Substitutions in a nanobody designed against a bacterial SnoaL-like protein

The target was a bacterial SnoaL-like domain-containing protein: MTENKQTIQNYIDGFIASDHHKILSCLTDDVTWDIPGMFSISGKEAFDKEIENDNFEGSPTIQIIRMVEENDIVIAEGAVQGKMKNGGLLDALFCDVFHMRGGKIKHLTSYLMNK

The starting binder was a nanobody, numbered sequentially along its chain: EVQLVESGGGLVQAGESLRLSCAASGSISSVFDMGWYRQPPGKQREGVAAILLQVLEIYAESVKGRFAISKANAKNTVYLQMNSLRPEDTAVYYCKVEIGGEGYWGQGTQVTVSS

In silico complex, binder last:
């Protein structure tokens, strides 16, 4: 597994464990996160505020279906599940496009859909 | 700070429909999560429907297939279409948005469904 892919695996493992330090250690200081046409955030401080979601019980379960890498870009396809506090279920697919710098995530673009 | 005002509640008969609106005093284009909660008589507030990351729709199991959440960012408004209403849907319905980890709530609108 390449250094970049290992960073993405550590990043995903951090969300599963609700481990803020582990997640933030995978990011550059000037990281950006975009959901195209919807929103973007910038910097570790803003990112940290979005790691947990008050609407959910516990941490998500996440499966990586595949990762492909070319140069400084890693693309991860996967699935995520979560339980809302009052019984609703998140069950979604994602395709995350990571632009890497020095083994860390510089820019994340997320494409998500309900399954 | 964002102010939210719900409207569209009322008294209806079982099987009928209502559409709730939640007007925001500021832009919702940067809102991370938005949703609808309800508080049935004598019970705790519970989640009904949410849009996560501006794109993922999540519903409580009891409303799946009957309720639909939507948004119009240009109008700074979140909607809840409630079809096939049941007496068990009787509650005060609240709009919530989350910006930068901070939650903002509306005042609530009463929905009463008679048999």
């Amino acid at each position: 597994m390449t250094e970049n892919k290992q960073t993405i695996q550590n990043y995903i493992d951090g969300f599963i464990a609700s481990d803020h330090h582990k997640i933030l250690s995978c990011l550059t200081d000037d990281v950006t996160w975009d959901i195209p046409g919807m929103f973007s955030i910038s910097g570790k401080e803003a990112f940290d505020k979005e790691i947990e979601n008050d609407n959910f019980e516990g941490s998500p379960t996440i499966q990586i279906i595949r990762m492909v890498e070319e140069n400084d870009i890693v693309i991860a396809e996967g699935a995520v599940q979560g339980k809302m506090k009052n019984g609703g279920l998140l069950d979604a697919l994602f395709c995350d496009v990571f632009h890497m710098r020095g083994g860390k995530i510089k820019h994340l673009t997320s494409y998500l859909m309900n399954k | 700070e964002v102010q939210l005002v719900e409207s569209g509640g009322g008294l209806v008969q079982a099987g009928e429909s209502l559409r709730l609106s939640c007007a925001a005093s500021g832009s919702i284009s940067s809102v991370f999560d938005m949703g609808w909660y309800r508080q049935p008589p004598g019970k705790q507030r519970e989640g009904v429907a949410a849009i996560l990351l501006q794109v993922l729709e999540i519903y409580a199991e009891s409303v799946k297939g009957r309720f639909a959440i939507s948004k119009a960012n240009a109008k700074n408004t979140v909607y809840l279409q409630m079809n096939s209403l049941r007496p068990e849907d009787t509650a005060v319905y609240y709009c919530k948005v989350e910006i930068g980890g901070e939650g903002y709530w509306g005042q609530g609108t009463q929905v009463t469904v008679s048999s």

All structures and outcomes described here were computational predictions, untested by experiment.

In the first trial, changing serine 29 to phenylalanine in the binder's CDR1 appeared neutral for predicted binding. The serine had only grazed target Met38, and the aromatic ring found no lasting partner. The starting design remained the template, the best design so far and the basis for further substitutions.

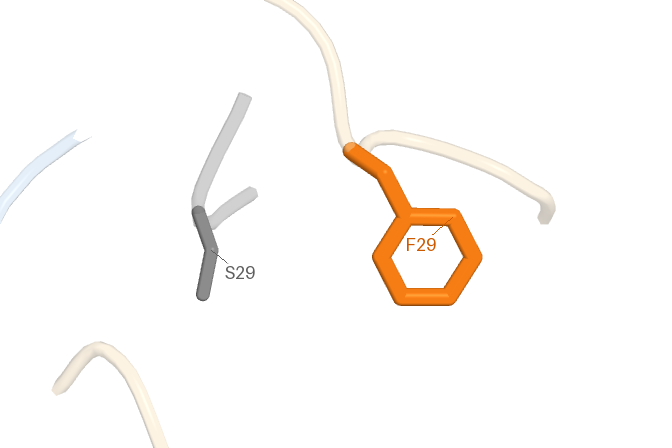
Serine 29 (gray) to phenylalanine (orange), with the old binder superimposed on the new pose and no target residue (blue in other close-ups) near enough to draw. These views use one predicted model apiece and draw its polar contacts as dashes; only those that persist from model to model count as bonds in the text.

When valine 55 to threonine and isoleucine 58 to aspartate were tried together in CDR2, the prediction favored the template. Binder Val55 had rested against target Met38 and Leu112, and binder Ile58 against target Phe56, Met84 and Leu90. The variant could not be placed reliably. Polar groups probably suited these hydrophobic surfaces poorly, although neither substitution could be blamed individually.

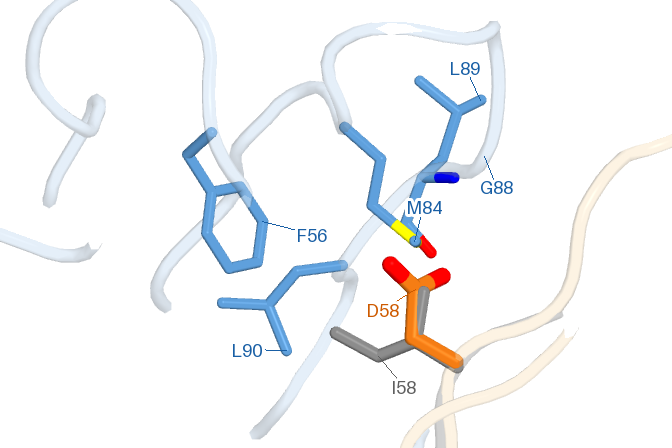
Isoleucine 58 to aspartate, overlaid on the template's pose, with target Phe56, Met84 and Leu90.

Changing aspartate 33 to asparagine in CDR1 was predicted to weaken binding. The aspartate had formed a hydrogen bond with target Asn53, whereas the variant gave no dependable complex. Because the two side chains are similar in size, the loss suggested that the carboxylate itself mattered.

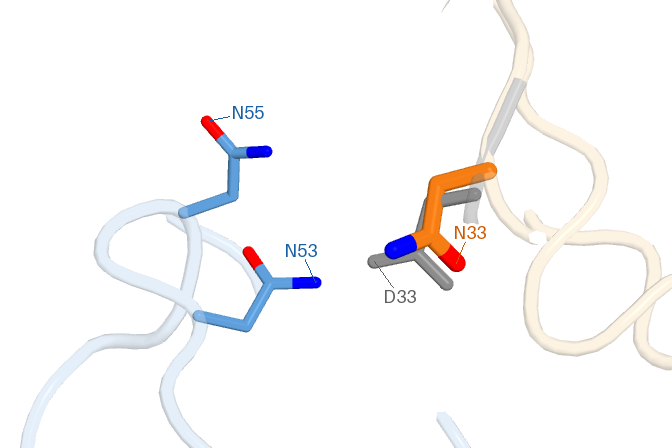
Aspartate 33 to asparagine beside target Asn53 and Asn55.

Leucine 53 to isoleucine in CDR2 was computed to be about equivalent to the template and was not retained. The leucine had contacted target Trp33, Ile35, Phe39 and Leu112. Its isomer kept the aliphatic partners and lost the aromatic ones at no evident cost.

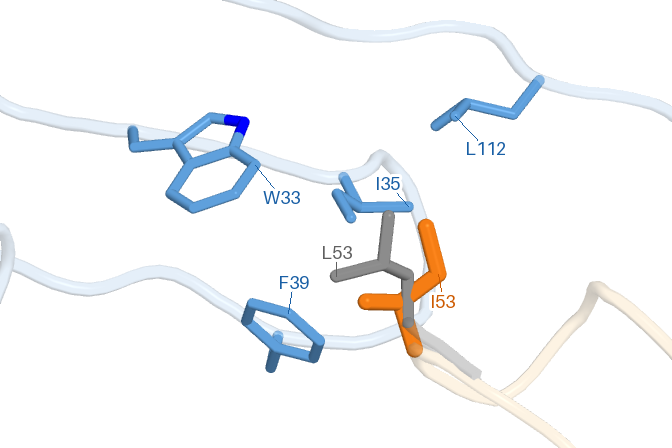
Leucine 53 to isoleucine among target Trp33, Ile35, Phe39 and Leu112.

Leucine 53 to methionine also seemed to leave predicted binding unchanged, and the leucine stayed. Methionine reached target Trp33, Ile35 and Leu112 but not Phe39. Elsewhere, binder Ile58 lost contact with target Phe56, and binder Glu98 approached the similarly charged target Glu50. Position 53 apparently tolerated several hydrophobic shapes.

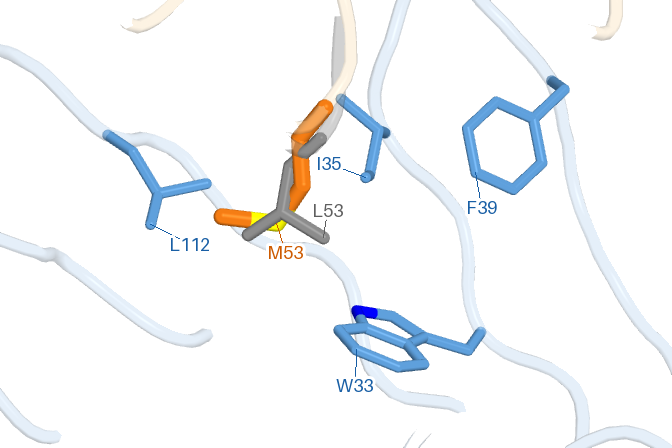
Leucine 53 to methionine among target Trp33, Ile35, Phe39 and Leu112.

In the comparison with leucine 56 to threonine in CDR2, the predicted advantage lay with the template. The leucine had lain against target Ala92, Leu112 and Met113, and the variant had no convincing binding mode. A shorter, more polar side chain probably covered this nonpolar patch inadequately.

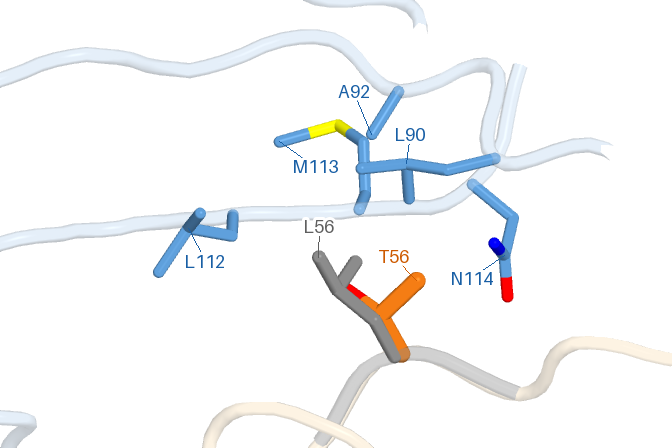
Leucine 56 to threonine, overlaid on the template's pose, with target Ala92, Leu112 and Met113.

With isoleucine 58 changed to valine, modelled binding improved, and the variant became the template. Valine kept contact with target Met84 and Leu90 but not Phe56. Binder Leu56 now reached target Leu90, while binder Lys96 lost its salt bridge to target Asp54. The smaller hydrophobic residue may have let CDR2 settle more favorably, although these mixed changes did not clearly explain the gain.

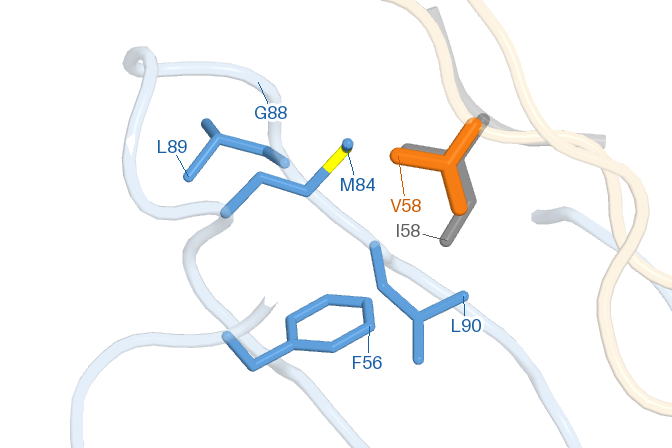
Isoleucine 58 to valine beside target Phe56, Met84 and Leu90.

Glutamate 98 to threonine in CDR3 came out roughly level with the template in predicted binding and was set aside. The glutamate had sat near the negative charge of target Asp54, whereas threonine merely brushed target Asn55. Binder Lys96 regained its salt bridge to target Asp54 and formed a hydrogen bond with target Asn55. Relieving the likely repulsion was apparently insufficient.

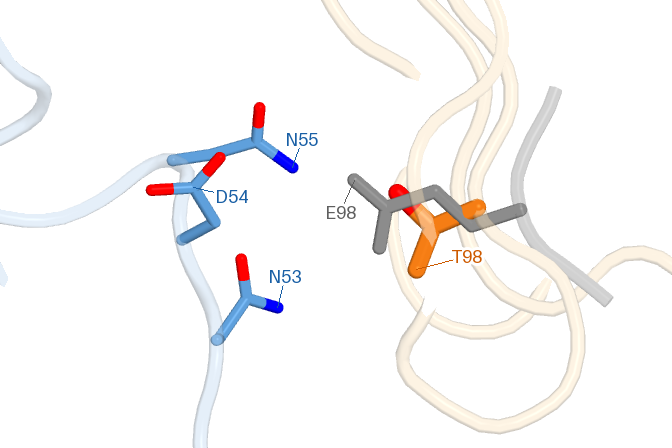
Glutamate 98 to threonine near target Asn53, Asp54 and Asn55.

Glutamate 57 to threonine in CDR2 appeared to help predicted binding and was carried forward. The backbone hydrogen bond to target Asn114 persisted, and the threonine side chain added its own bond to that residue. A hydroxyl held close to the backbone was probably better placed for this amide than a long acidic side chain.

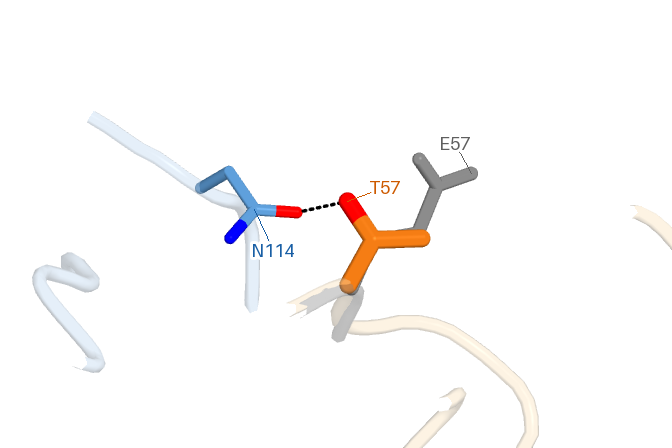
Glutamate 57 to threonine beside target Asn114.

Set against the new template, serine 30 to asparagine in CDR1 gave a predicted near tie and was not kept. The serine had made only glancing contact with target Phe39, and asparagine made none that persisted, consistent with a peripheral position.

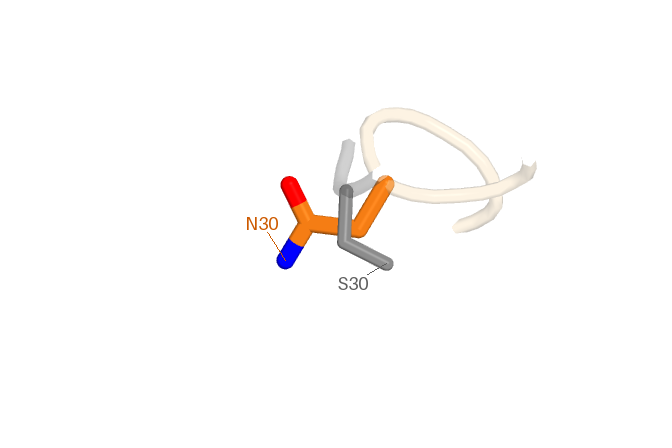
Serine 30 to asparagine, with no target residue near enough to draw.

Changing leucine 56 to glutamate was expected to weaken binding greatly. In this template the leucine contacted target Leu90, Ala92, Leu112, Met113 and Asn114, while the variant's placement was uncertain. Burying a carboxylate against this largely hydrophobic surface would probably strip it of water with little compensation.

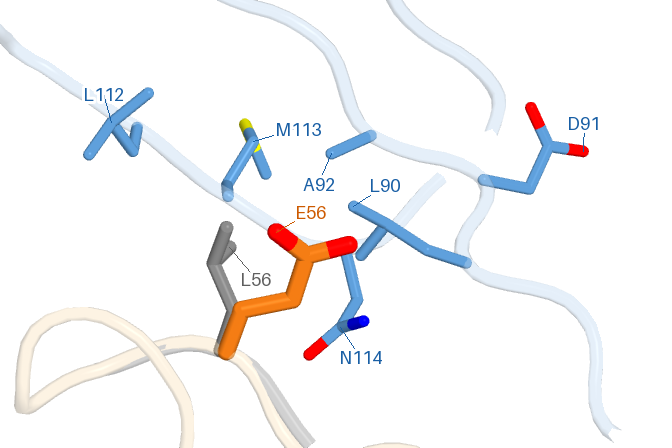
Leucine 56 to glutamate, overlaid on the template's pose, with target Leu90, Asp91, Ala92 and Leu112.

Phenylalanine 32 to isoleucine in CDR1 was computed to be better than the template and was adopted. Although the phenylalanine had touched the target in the starting design, it no longer did so consistently. Isoleucine packed against target Phe39 and Glu50, suggesting that a compact aliphatic group fitted this space more readily than a ring.

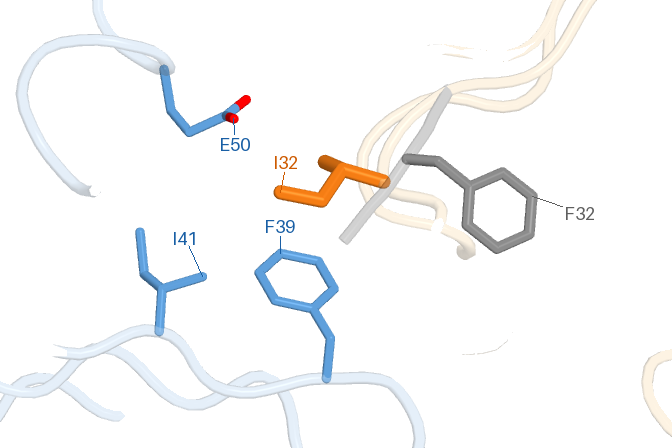
Phenylalanine 32 to isoleucine near target Phe39, Ile41 and Glu50.

Leucine 56 to isoleucine appeared to harm predicted binding severely. Isoleucine still met target Leu90, Leu112, Met113 and Asn114 but lost Ala92. Branching nearer the backbone may have spoiled the fit, although so small a change in contacts hardly accounted for so large a penalty.

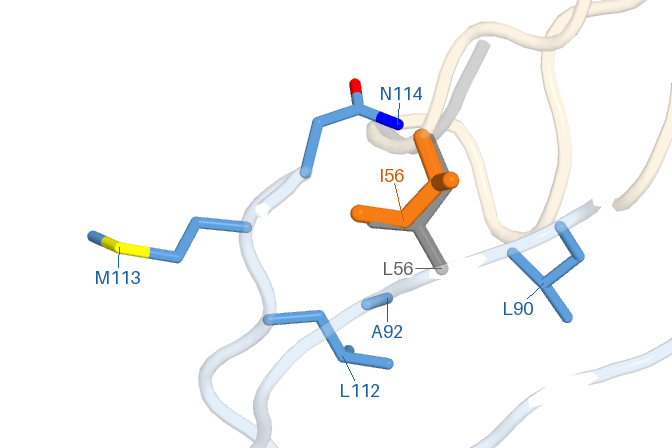
Leucine 56 to isoleucine among target Leu90, Ala92, Leu112, Met113 and Asn114.

When serine 29 to phenylalanine and glutamate 98 to arginine were combined, the predicted advantage went to the variant, which became the template. Binder Phe29 again lacked a stable partner. Whereas binder Glu98 had scarcely reached target Asn53, arginine lay against it, formed salt bridges with target Glu50 and Asp54, and donated hydrogen bonds to the backbone of target Lys49 and Glu52. In the binder's framework, Arg45 and Glu46 gained contacts with target Asn86, and Gly47 with target Lys85. Since the phenylalanine alone had been neutral, albeit in an earlier template, the arginine's match to this acidic region was the likelier cause.

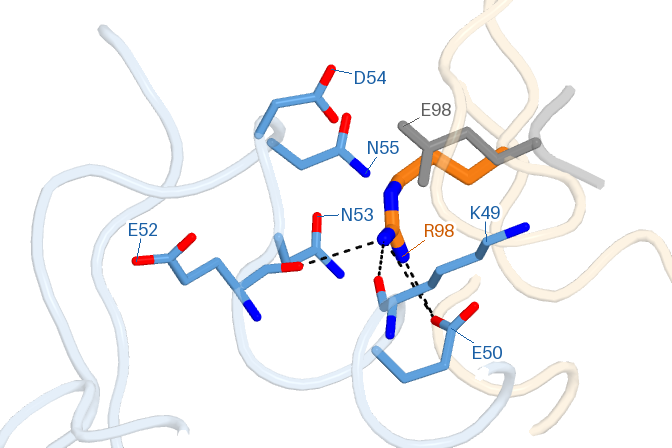
Glutamate 98 to arginine among target Lys49, Glu50, Glu52, Asn53 and Asp54.

With glycine 103 changed to asparagine in CDR3, binding was predicted to stay about the same, and the template stood. A marginal contact with target Asp54 became a hydrogen bond, but the framework contacts with target Lys85 and Asn86 disappeared, perhaps offsetting the gain.

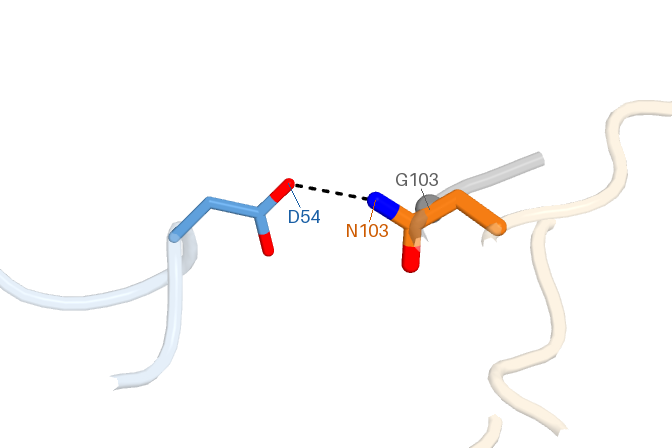
Glycine 103 to asparagine beside target Asp54.

Leucine 56 to tyrosine, paired with lysine 96 to phenylalanine in CDR3, was computed to be far worse than the template. The leucine had occupied the patch around target Ala92 and Leu112, and the lysine had made a salt bridge to target Asp54 and a hydrogen bond to target Asn55. No reliable complex emerged. Crowding by tyrosine, loss of the lysine's polar contacts, or both could have been responsible.

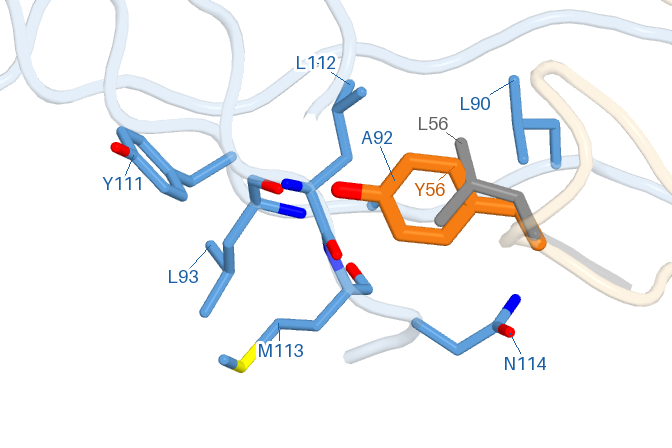
Leucine 56 to tyrosine, overlaid on the template's pose, with target Leu90, Ala92, Leu112 and Met113.

The best design overall had the following sequence: EVQLVESGGGLVQAGESLRLSCAASGSIFSVIDMGWYRQPPGKQREGVAAILLQVLTVYAESVKGRFAISKANAKNTVYLQMNSLRPEDTAVYYCKVRIGGEGYWGQGTQVTVSS

It carried serine 29 to phenylalanine, phenylalanine 32 to isoleucine, glutamate 57 to threonine, isoleucine 58 to valine and glutamate 98 to arginine. It was predicted to be far better than the starting design, and its interface was modelled with confidence.

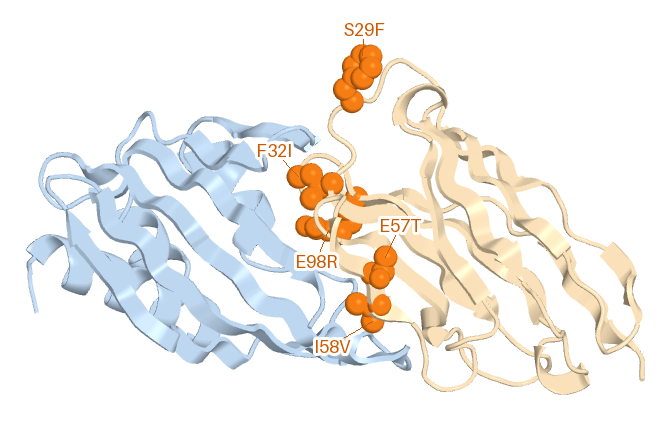
The final complex, with the target in pale blue, the binder in pale orange and the side chains that differed from the start as orange spheres.

Taken together, the predictions favored a largely hydrophobic CDR2 laid across the target's strands. Binder position 56 was best served by leucine, since threonine, glutamate and even isoleucine were worse, as was the pair containing tyrosine. Position 53 accepted leucine, isoleucine or methionine. Compact side chains were preferred at other binder positions: valine at 58 against target Met84 and Leu90, threonine at 57 for hydrogen bonding to target Asn114, and isoleucine at 32 against target Phe39.

Along the target's polar stretch from Glu50 to Asn55, the predictions favored aspartate at binder position 33 and, most probably, arginine at 98, alongside the retained Lys96. They offered no clear reward for the substitutions tried at binder positions 29, 30 and 103. They argued against neutralizing binder Asp33, making positions 55 and 58 polar together and, above all, replacing binder Leu56.